Scientist: A tryptophan set among valines and leucines marks the site on this target, a sigma-70 family RNA polymerase sigma factor from Micrococcales.

The target sequence is MAPRLPEPHQRAGAVTPAPLETSTTTNTDAAFEDSARALAPALLGYFVRRVDPVEDAADCVSETLLVLWRQRDRLPASADEQRAWSFGVAKGVLANYRRGKVRRGALSEKLRAGLMREPSPGQQGDYEVLTSLAGLRQKDRELVMLIVWDGFGVTEAGALLGLSATAARTRYSRARKHLRASMEKQVG

The starting three-helix minibinder is EKKKAKKIVEKVFKEFIKEIEKEYRKEMKKLGEEPDFSLSSILEYFGNNASEYGSYEALIKHINE

Structure prediction before any mutation:
């Protein structure tokens, strides 16, 4: 339950008393910029854990934000819903990236120009925490990652993966048991 | 309009990357290490340390809930 209740206007159309829609482009740009700032950290976290080389994460976030800009009239008002919507878009961008369809280098090159220099390729796509998930099927691994590191509830994460709430809870419970058993054998 | 959106995305990300770089530089200084300020090192730092949910400890906590 939210600590303060939003005041939804029960009257339809109360949100549109402004018949004059001139020059809203500037306000629209500011609203998009605010959304981009709010979403960029979560989206970057999502992609840095899922793409290789890690620099491609910047290009994937950029593409995700541009898709969201095109959808801006349909974005939910709530920050939590907006975040979930953005991760739905990110999942699609990731799929395109894996098929070689995300333009690489457009943003990452500009970011590198503001930094000192590029090193030899690191082997950072192999996050040591992620190797502990190796025993899970791909969909179950993704379910765990969405819940543990991307901040989704079980039902929300399930919805992103096309699972019913019941299926998501069952799979997550089993994945946790599997991981606990695996880790207990390691430690003793 | 699309060009304007691209510029906004670039602006937001340049600012965000510089924030991560500052935090990374501060941490490497504490460790007495000479930092590699490549984009890859900065993003690796973010994924491992700056994210609220990116750690092995977070995985362990959720597994044991």

What kind of evidence do we have?

Colleague: Every structure and outcome here is computed, with no measured affinity behind it. Each variant is compared with the working design, the best so far. Mutated residues belong to the binder, and the residues they touch to the target.

Scientist: Take Glu10Lys/Phe13Val, in the first helix. Glu10 touches Leu107 and forms a salt bridge with Lys110, while Phe13 lies against Leu44, Ala58, Val61 and Leu107.

Colleague: The modelled interface improves, and this becomes the working design. Lys10 has no lasting contact, and Val13 keeps Ala58 and Val61. A smaller side chain may seat the helix more comfortably, but neither mutation is isolated.

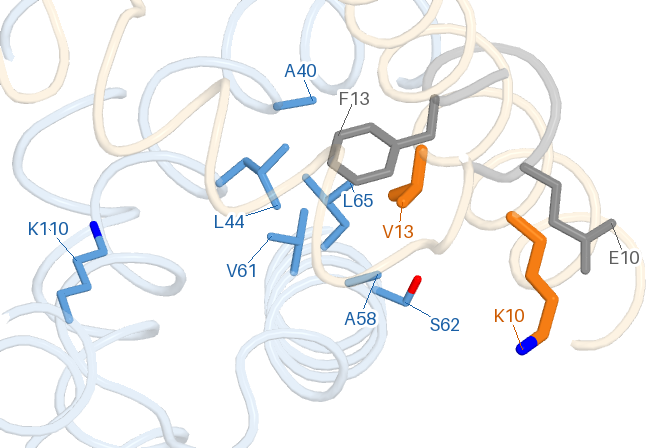
Phe13Val and Glu10Lys near Ala58, Val61 and Lys110, with old side chains gray, new ones orange and target residues blue. In every panel, a dashed line is a polar contact in that particular model; the text follows the consensus of the predictions, so the two can differ.

Scientist: What about Val13Pro/Ile20Phe/Leu59Asp? Val13 holds those two contacts, Ile20 grazes Leu44, and Leu59, in the third helix, meets Val129, Leu133, Val148 and Trp149.

Colleague: Predicted affinity holds level, so the working design stays. The binder shifts: Pro13 touches Val61, Phe20 finds no stable partner, and Asp59 hydrogen-bonds to Trp149. Repositioning may offset the lost hydrophobic packing.

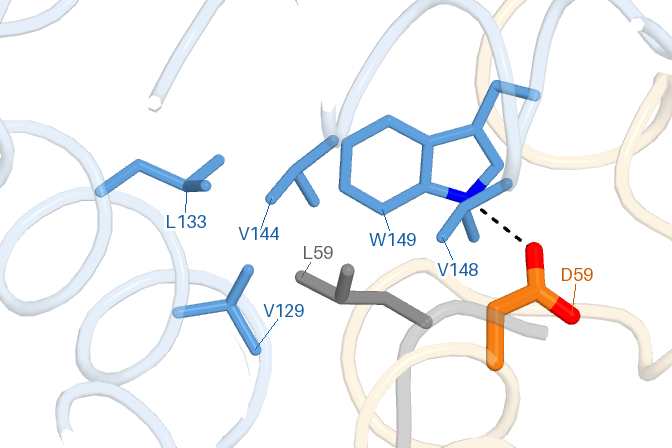
Leu59Asp beside Val129, Leu133, Val148 and Trp149.

Scientist: And Asn48Lys/Ser55Phe/Leu59Phe? Asn48, in the second helix, has no steady partner, Ser55 makes a backbone hydrogen bond to Trp149, and Leu59 occupies that hydrophobic patch.

Colleague: This is predicted to improve binding, and all three mutations carry forward. Lys48 forms a salt bridge with Asp126. Phe55 keeps the backbone bond and packs against Asp126, Val129 and Trp149, while Phe59 loses Val148 but reaches Leu179 and Met183. Fuller nonpolar coverage and the charge pair plausibly share the credit.

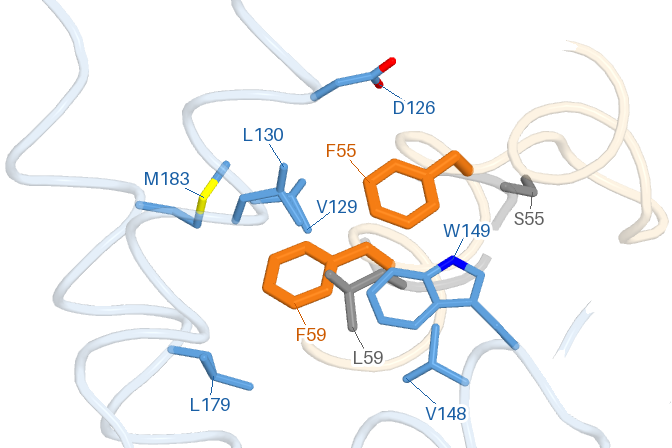
Leu59Phe and Ser55Phe among Asp126, Val129, Trp149, Leu179 and Met183.

Scientist: How does Val12Ile/Phe46Tyr/His62Gln fare? Val12 touches Ala36 and Arg37; Phe46 covers Pro41, Leu44 and Gly45; His62 rests on Ile147 and Val148.

Colleague: The calculation shows no real preference. Ile12 and Tyr46 keep those contacts, and Tyr46 hydrogen-bonds to the Pro41 backbone. Gln62 trades Ile147 for hydrogen bonds with Tyr172 and Arg176. Losing the binder's salt bridges from Lys4 and Lys11 may cancel any gain.

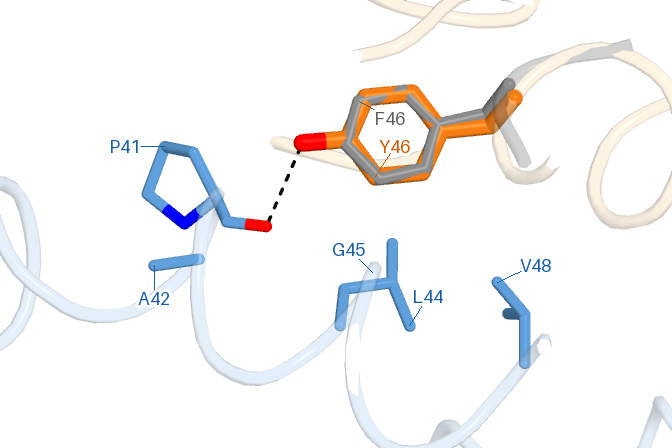
Phe46Tyr beside Pro41, Leu44 and Gly45.

Scientist: Consider Glu44Lys/Phe46Leu. The binder's Glu44 touches Val54, and Phe46 covers the stretch around the target's Leu44.

Colleague: Predicted affinity falls. Lys44 still touches Val54, while Leu46 keeps Leu44 and gains Val48 but leaves Pro41 and Gly45. A flat ring probably fits better over the glycine, though the charge reversal could contribute.

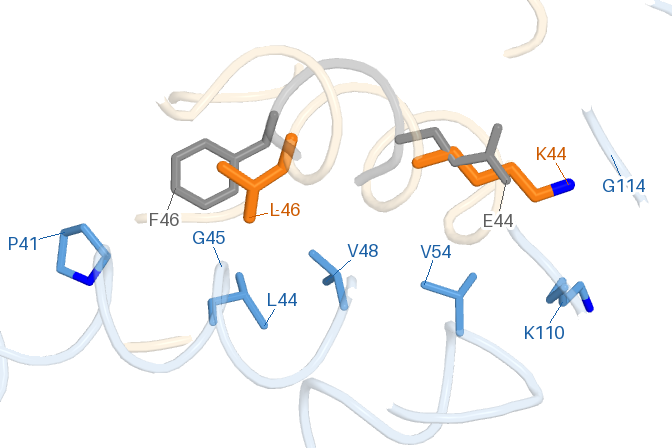
Phe46Leu and Glu44Lys near the target's Pro41, Leu44, Gly45, Val48 and Val54.

Scientist: What of Phe16Leu/Ser40Ala? Phe16 sits against Pro41 and Leu44, and Ser40 against Glu55.

Colleague: The modelled interface is about as good as before. Leu16 retains both partners and adds the target's Ala40, and the binder's new alanine still meets Glu55. Neither the ring nor the hydroxyl seems essential.

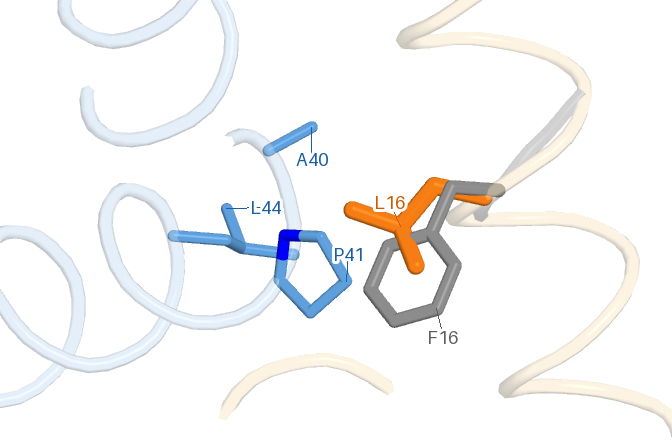
Phe16Leu beside the target's Ala40, Pro41 and Leu44.

Scientist: And Phe16Leu/Asp36Asn/Ser51Thr? Phe16 has the same partners. In the loops, Asp36 has no regular contact and Ser51 brushes Trp149.

Colleague: Little changes in predicted affinity. Leu16 behaves as before, Asn36 stays unengaged, and Thr51 packs against Trp149, apparently too small an addition to matter.

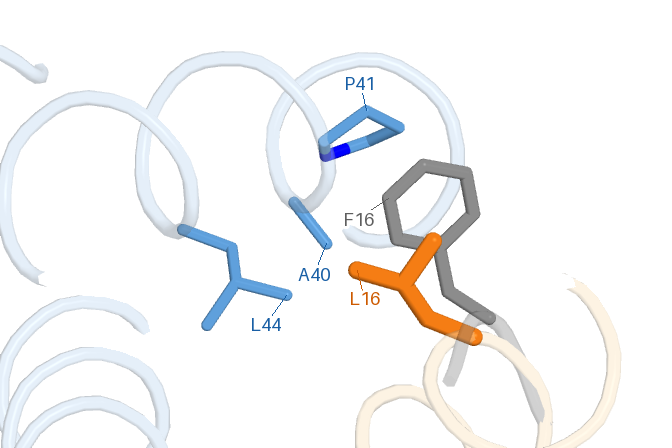
Phe16Leu with target residues Ala40, Pro41 and Leu44.

Scientist: Take Ile8Tyr/Leu43Val/Phe59Val. Ile8 touches Glu33; Leu43 meets Leu44, Val48 and Val54; Phe59 spans the patch from Val129 to Met183.

Colleague: The calculation strongly disfavors it. Tyr8 adds Phe32, but Val43 only skims Val48 and Val54, and Val59 retains just Val129 and Trp149. Shortening two hydrophobic side chains together probably leaves gaps, though tyrosine may share the blame.

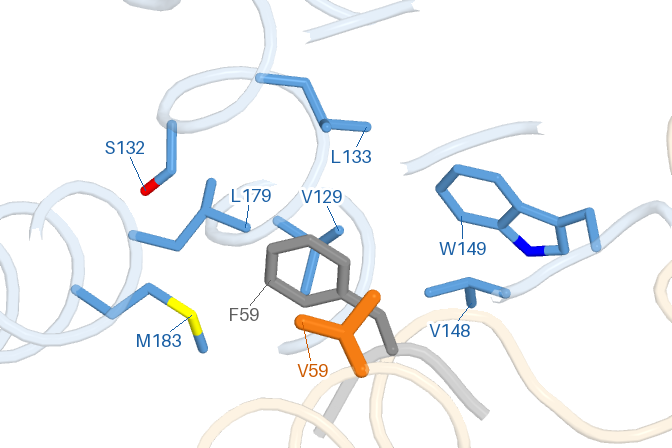
Phe59Val among Val129, Leu133, Trp149, Leu179 and Met183.

Scientist: What happens with Val9Lys/Val12Phe/Glu15Leu? Val9 nestles against Phe32, Ser62 and Leu65, Val12 against Ala36 and Arg37, and Glu15 forms a salt bridge with Arg37.

Colleague: The modelled interface deteriorates sharply. Lys9 leaves Phe32 and Leu65 and pairs with Glu63, Phe12 takes over those two residues, and Leu15 hardly reaches Arg37. Charge and bulk likely disturb the first helix's close fit, with the lost Arg37 bridge adding to the cost.

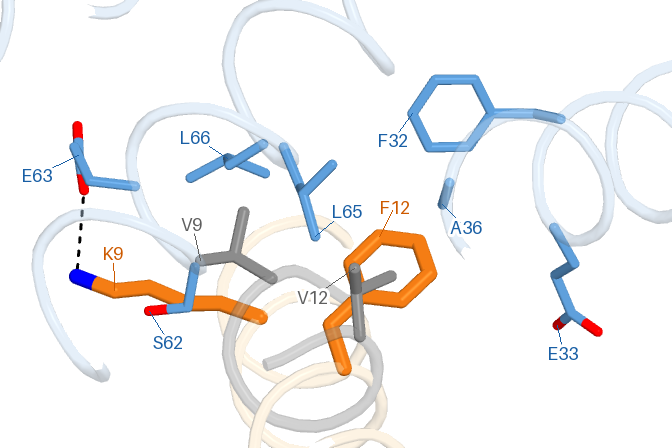
Val9Lys and Val12Phe near Phe32, Glu63 and Leu65, with the old binder overlaid on the new pose.

Scientist: How about Val9Ile/Glu44Arg/His62Gln? Val9 touches Phe32, Ser62 and Leu65; Glu44 touches Val54; His62 touches Ile147 and Val148.

Colleague: It is expected neither to help nor to hurt. Ile9 adds Leu66, Arg44 adds Leu115 but nears the like-charged Arg117, and Gln62 again bonds to Tyr172 and Arg176. The binder's Val13 loses its contacts, so gains and losses may balance.

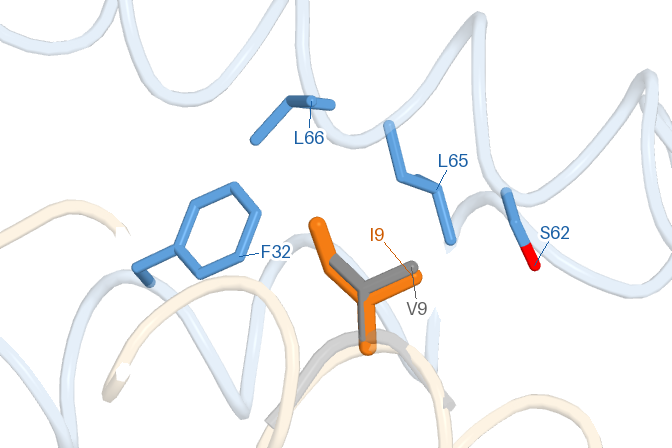
Val9Ile among Phe32, Ser62, Leu65 and Leu66.

Scientist: And Lys6Arg/Val9Leu/Val12Ile? Lys6 lies on Leu66, Val9 by Phe32, Ser62 and Leu65, and Val12 by Ala36 and Arg37.

Colleague: Predicted binding stays much the same. Arg6 gains a salt bridge with Glu63, Leu9 exchanges Ser62 for Leu66, and Ile12 adds Glu33. The binder's Lys4 and Lys11 lose their bridges, perhaps offsetting this.

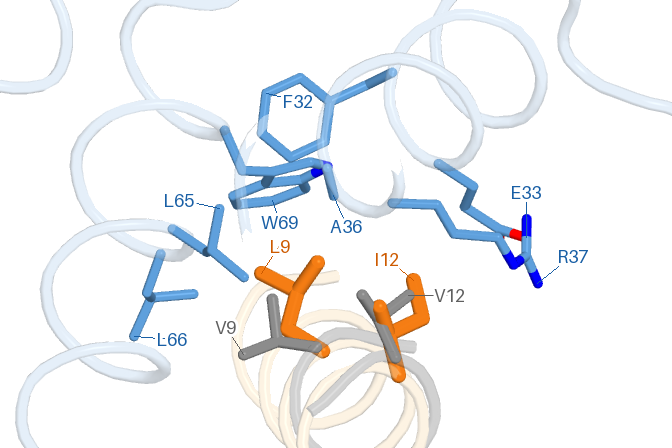
Val9Leu and Val12Ile near Phe32, Glu33, Ala36, Arg37, Leu65 and Leu66.

Scientist: Consider Val12Ile/Leu31Asn. Val12 meets Ala36 and Arg37, while Leu31 has no consistent contact.

Colleague: The calculation rates it about even. Ile12 keeps the same partners and Asn31 gains none. The bridge from the binder's Lys11 to the target's Glu33 disappears, but so does its closeness to the like-charged Arg37, which may compensate.

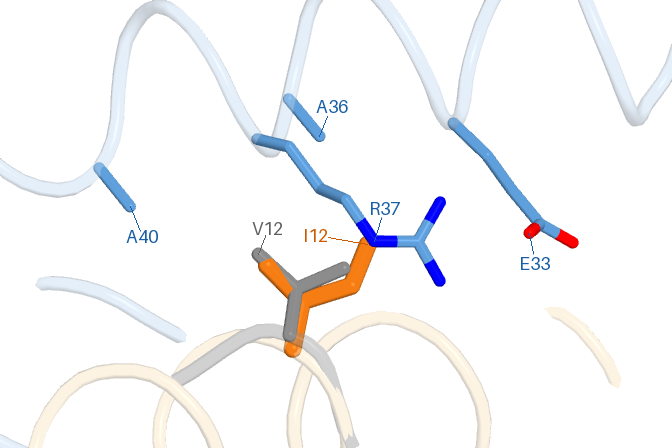
Val12Ile beside Glu33, Ala36 and Arg37.

Scientist: What about Phe16Leu/Lys48Asn/Phe55Ser? Phe16 touches Pro41 and Leu44, Lys48 pairs with Asp126, and Phe55 covers Asp126, Val129 and Trp149.

Colleague: That is predicted to impair binding. Leu16 packs as before, Asn48 loses the salt bridge, and Ser55 scarcely meets Trp149. Since Phe16Leu is tolerated in other variants, the two reversions are the likely cause, though their shares are unknown.

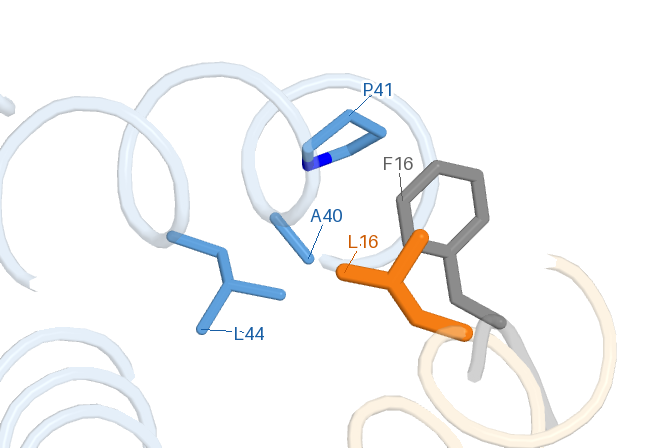
Phe16Leu near the target's Ala40, Pro41 and Leu44.

Scientist: And Glu1Gln/Val13Asn/His62Leu? Glu1 brushes Trp69, Val13 rests on Ala58 and Val61, and His62 on Ile147 and Val148.

Colleague: This one is expected to hurt. Gln1 packs against Trp69, Asn13 hydrogen-bonds to Ser62 and the Ala58 backbone, and Leu62 keeps only Val148. Burying an amide may cost more than its bonds repay, and leucine loses Ile147 without the hydrogen bonds glutamine offers.

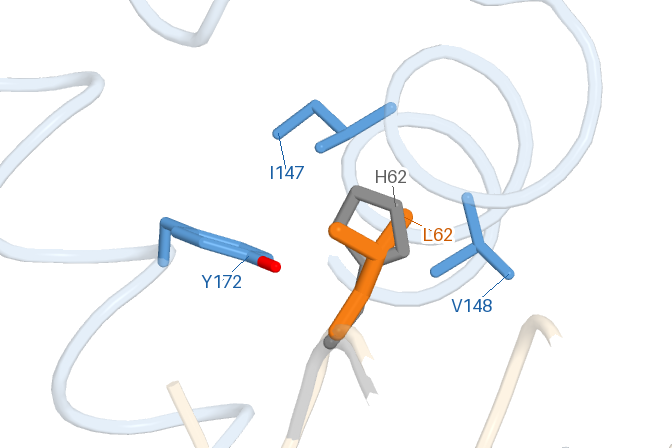
His62Leu near Ile147, Val148 and Tyr172.

Scientist: Take Val9Ile/Val12Ile, with one valine at Phe32, Ser62 and Leu65 and the other at Ala36 and Arg37.

Colleague: Predicted affinity barely moves. Both keep their partners and Ile9 adds Leu66, while the binder's Lys4 and Lys11 bridges vanish. Valine seems to fill these spaces well enough.

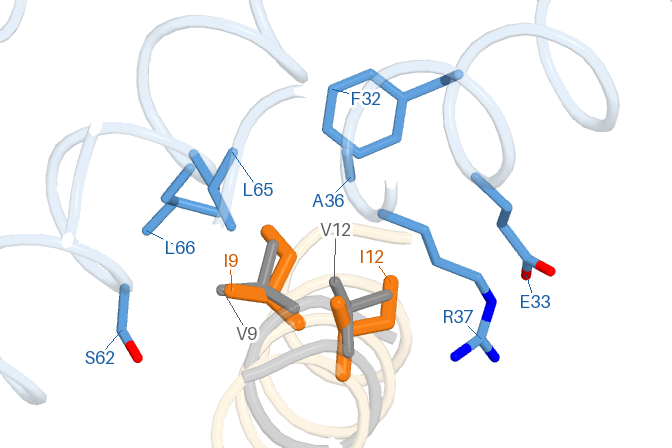
Val9Ile and Val12Ile among Phe32, Ala36, Arg37, Ser62, Leu65 and Leu66.

Scientist: What of Glu44Arg/Ser51Thr? Glu44 touches Val54, and Ser51 grazes Trp149.

Colleague: The modelled interface is no better or worse. Arg44 keeps Val54, and Thr51 packs against Trp149. Positive charge seems acceptable at binder position 44, which points to Phe46Leu as the likelier trouble in Glu44Lys/Phe46Leu.

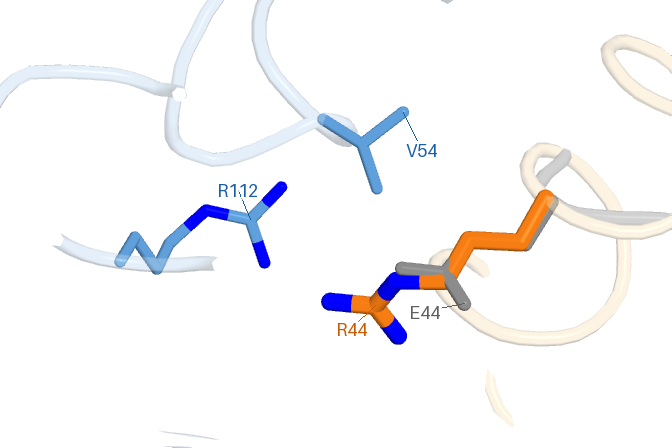
Glu44Arg near Val54 and Arg112.

Scientist: Which design is best overall?

Colleague: The one carrying Glu10Lys/Phe13Val/Asn48Lys/Ser55Phe/Leu59Phe. Its interface is confidently modelled, and the calculation favors it over the start by a wide margin.

Its sequence is EKKKAKKIVKKVVKEFIKEIEKEYRKEMKKLGEEPDFSLSSILEYFGKNASEYGFYEAFIKHINE

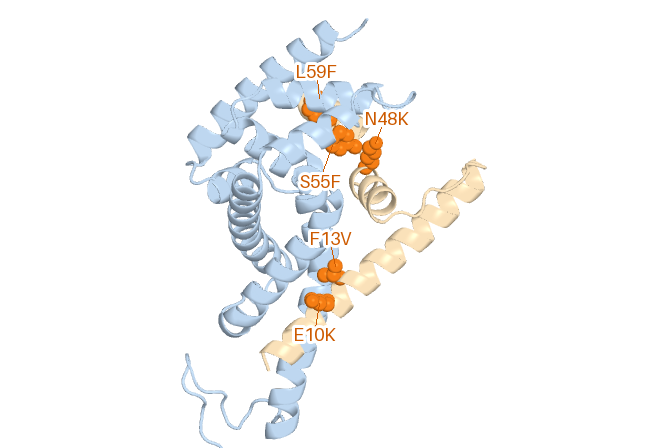
The whole final complex, with the target pale blue, the binder pale orange and side chains that differ from the start as orange spheres.

Scientist: So what does this target want from a binder?

Colleague: The predictions favor covering two largely hydrophobic regions. Around the target's Trp149 and Val129, they favor phenylalanines at binder positions 55 and 59, with Lys48 facing the target's Asp126. Binder position 62 takes histidine or glutamine.

Along the target's surface from Phe32 to Leu65, they favor compact aliphatic side chains at binder positions 9, 12 and 13, phenylalanine or leucine at 16, leucine at 43 and an aromatic ring at 46, with Glu15 paired to the target's Arg37.

They disfavor combinations that shorten binder residues 43 and 59, remove the ring at 46, strip both Lys48 and Phe55, put charge at 9 with bulk at 12, or pair asparagine at 13 with leucine at 62. These mutations come in groups, so each single-position preference remains an inference.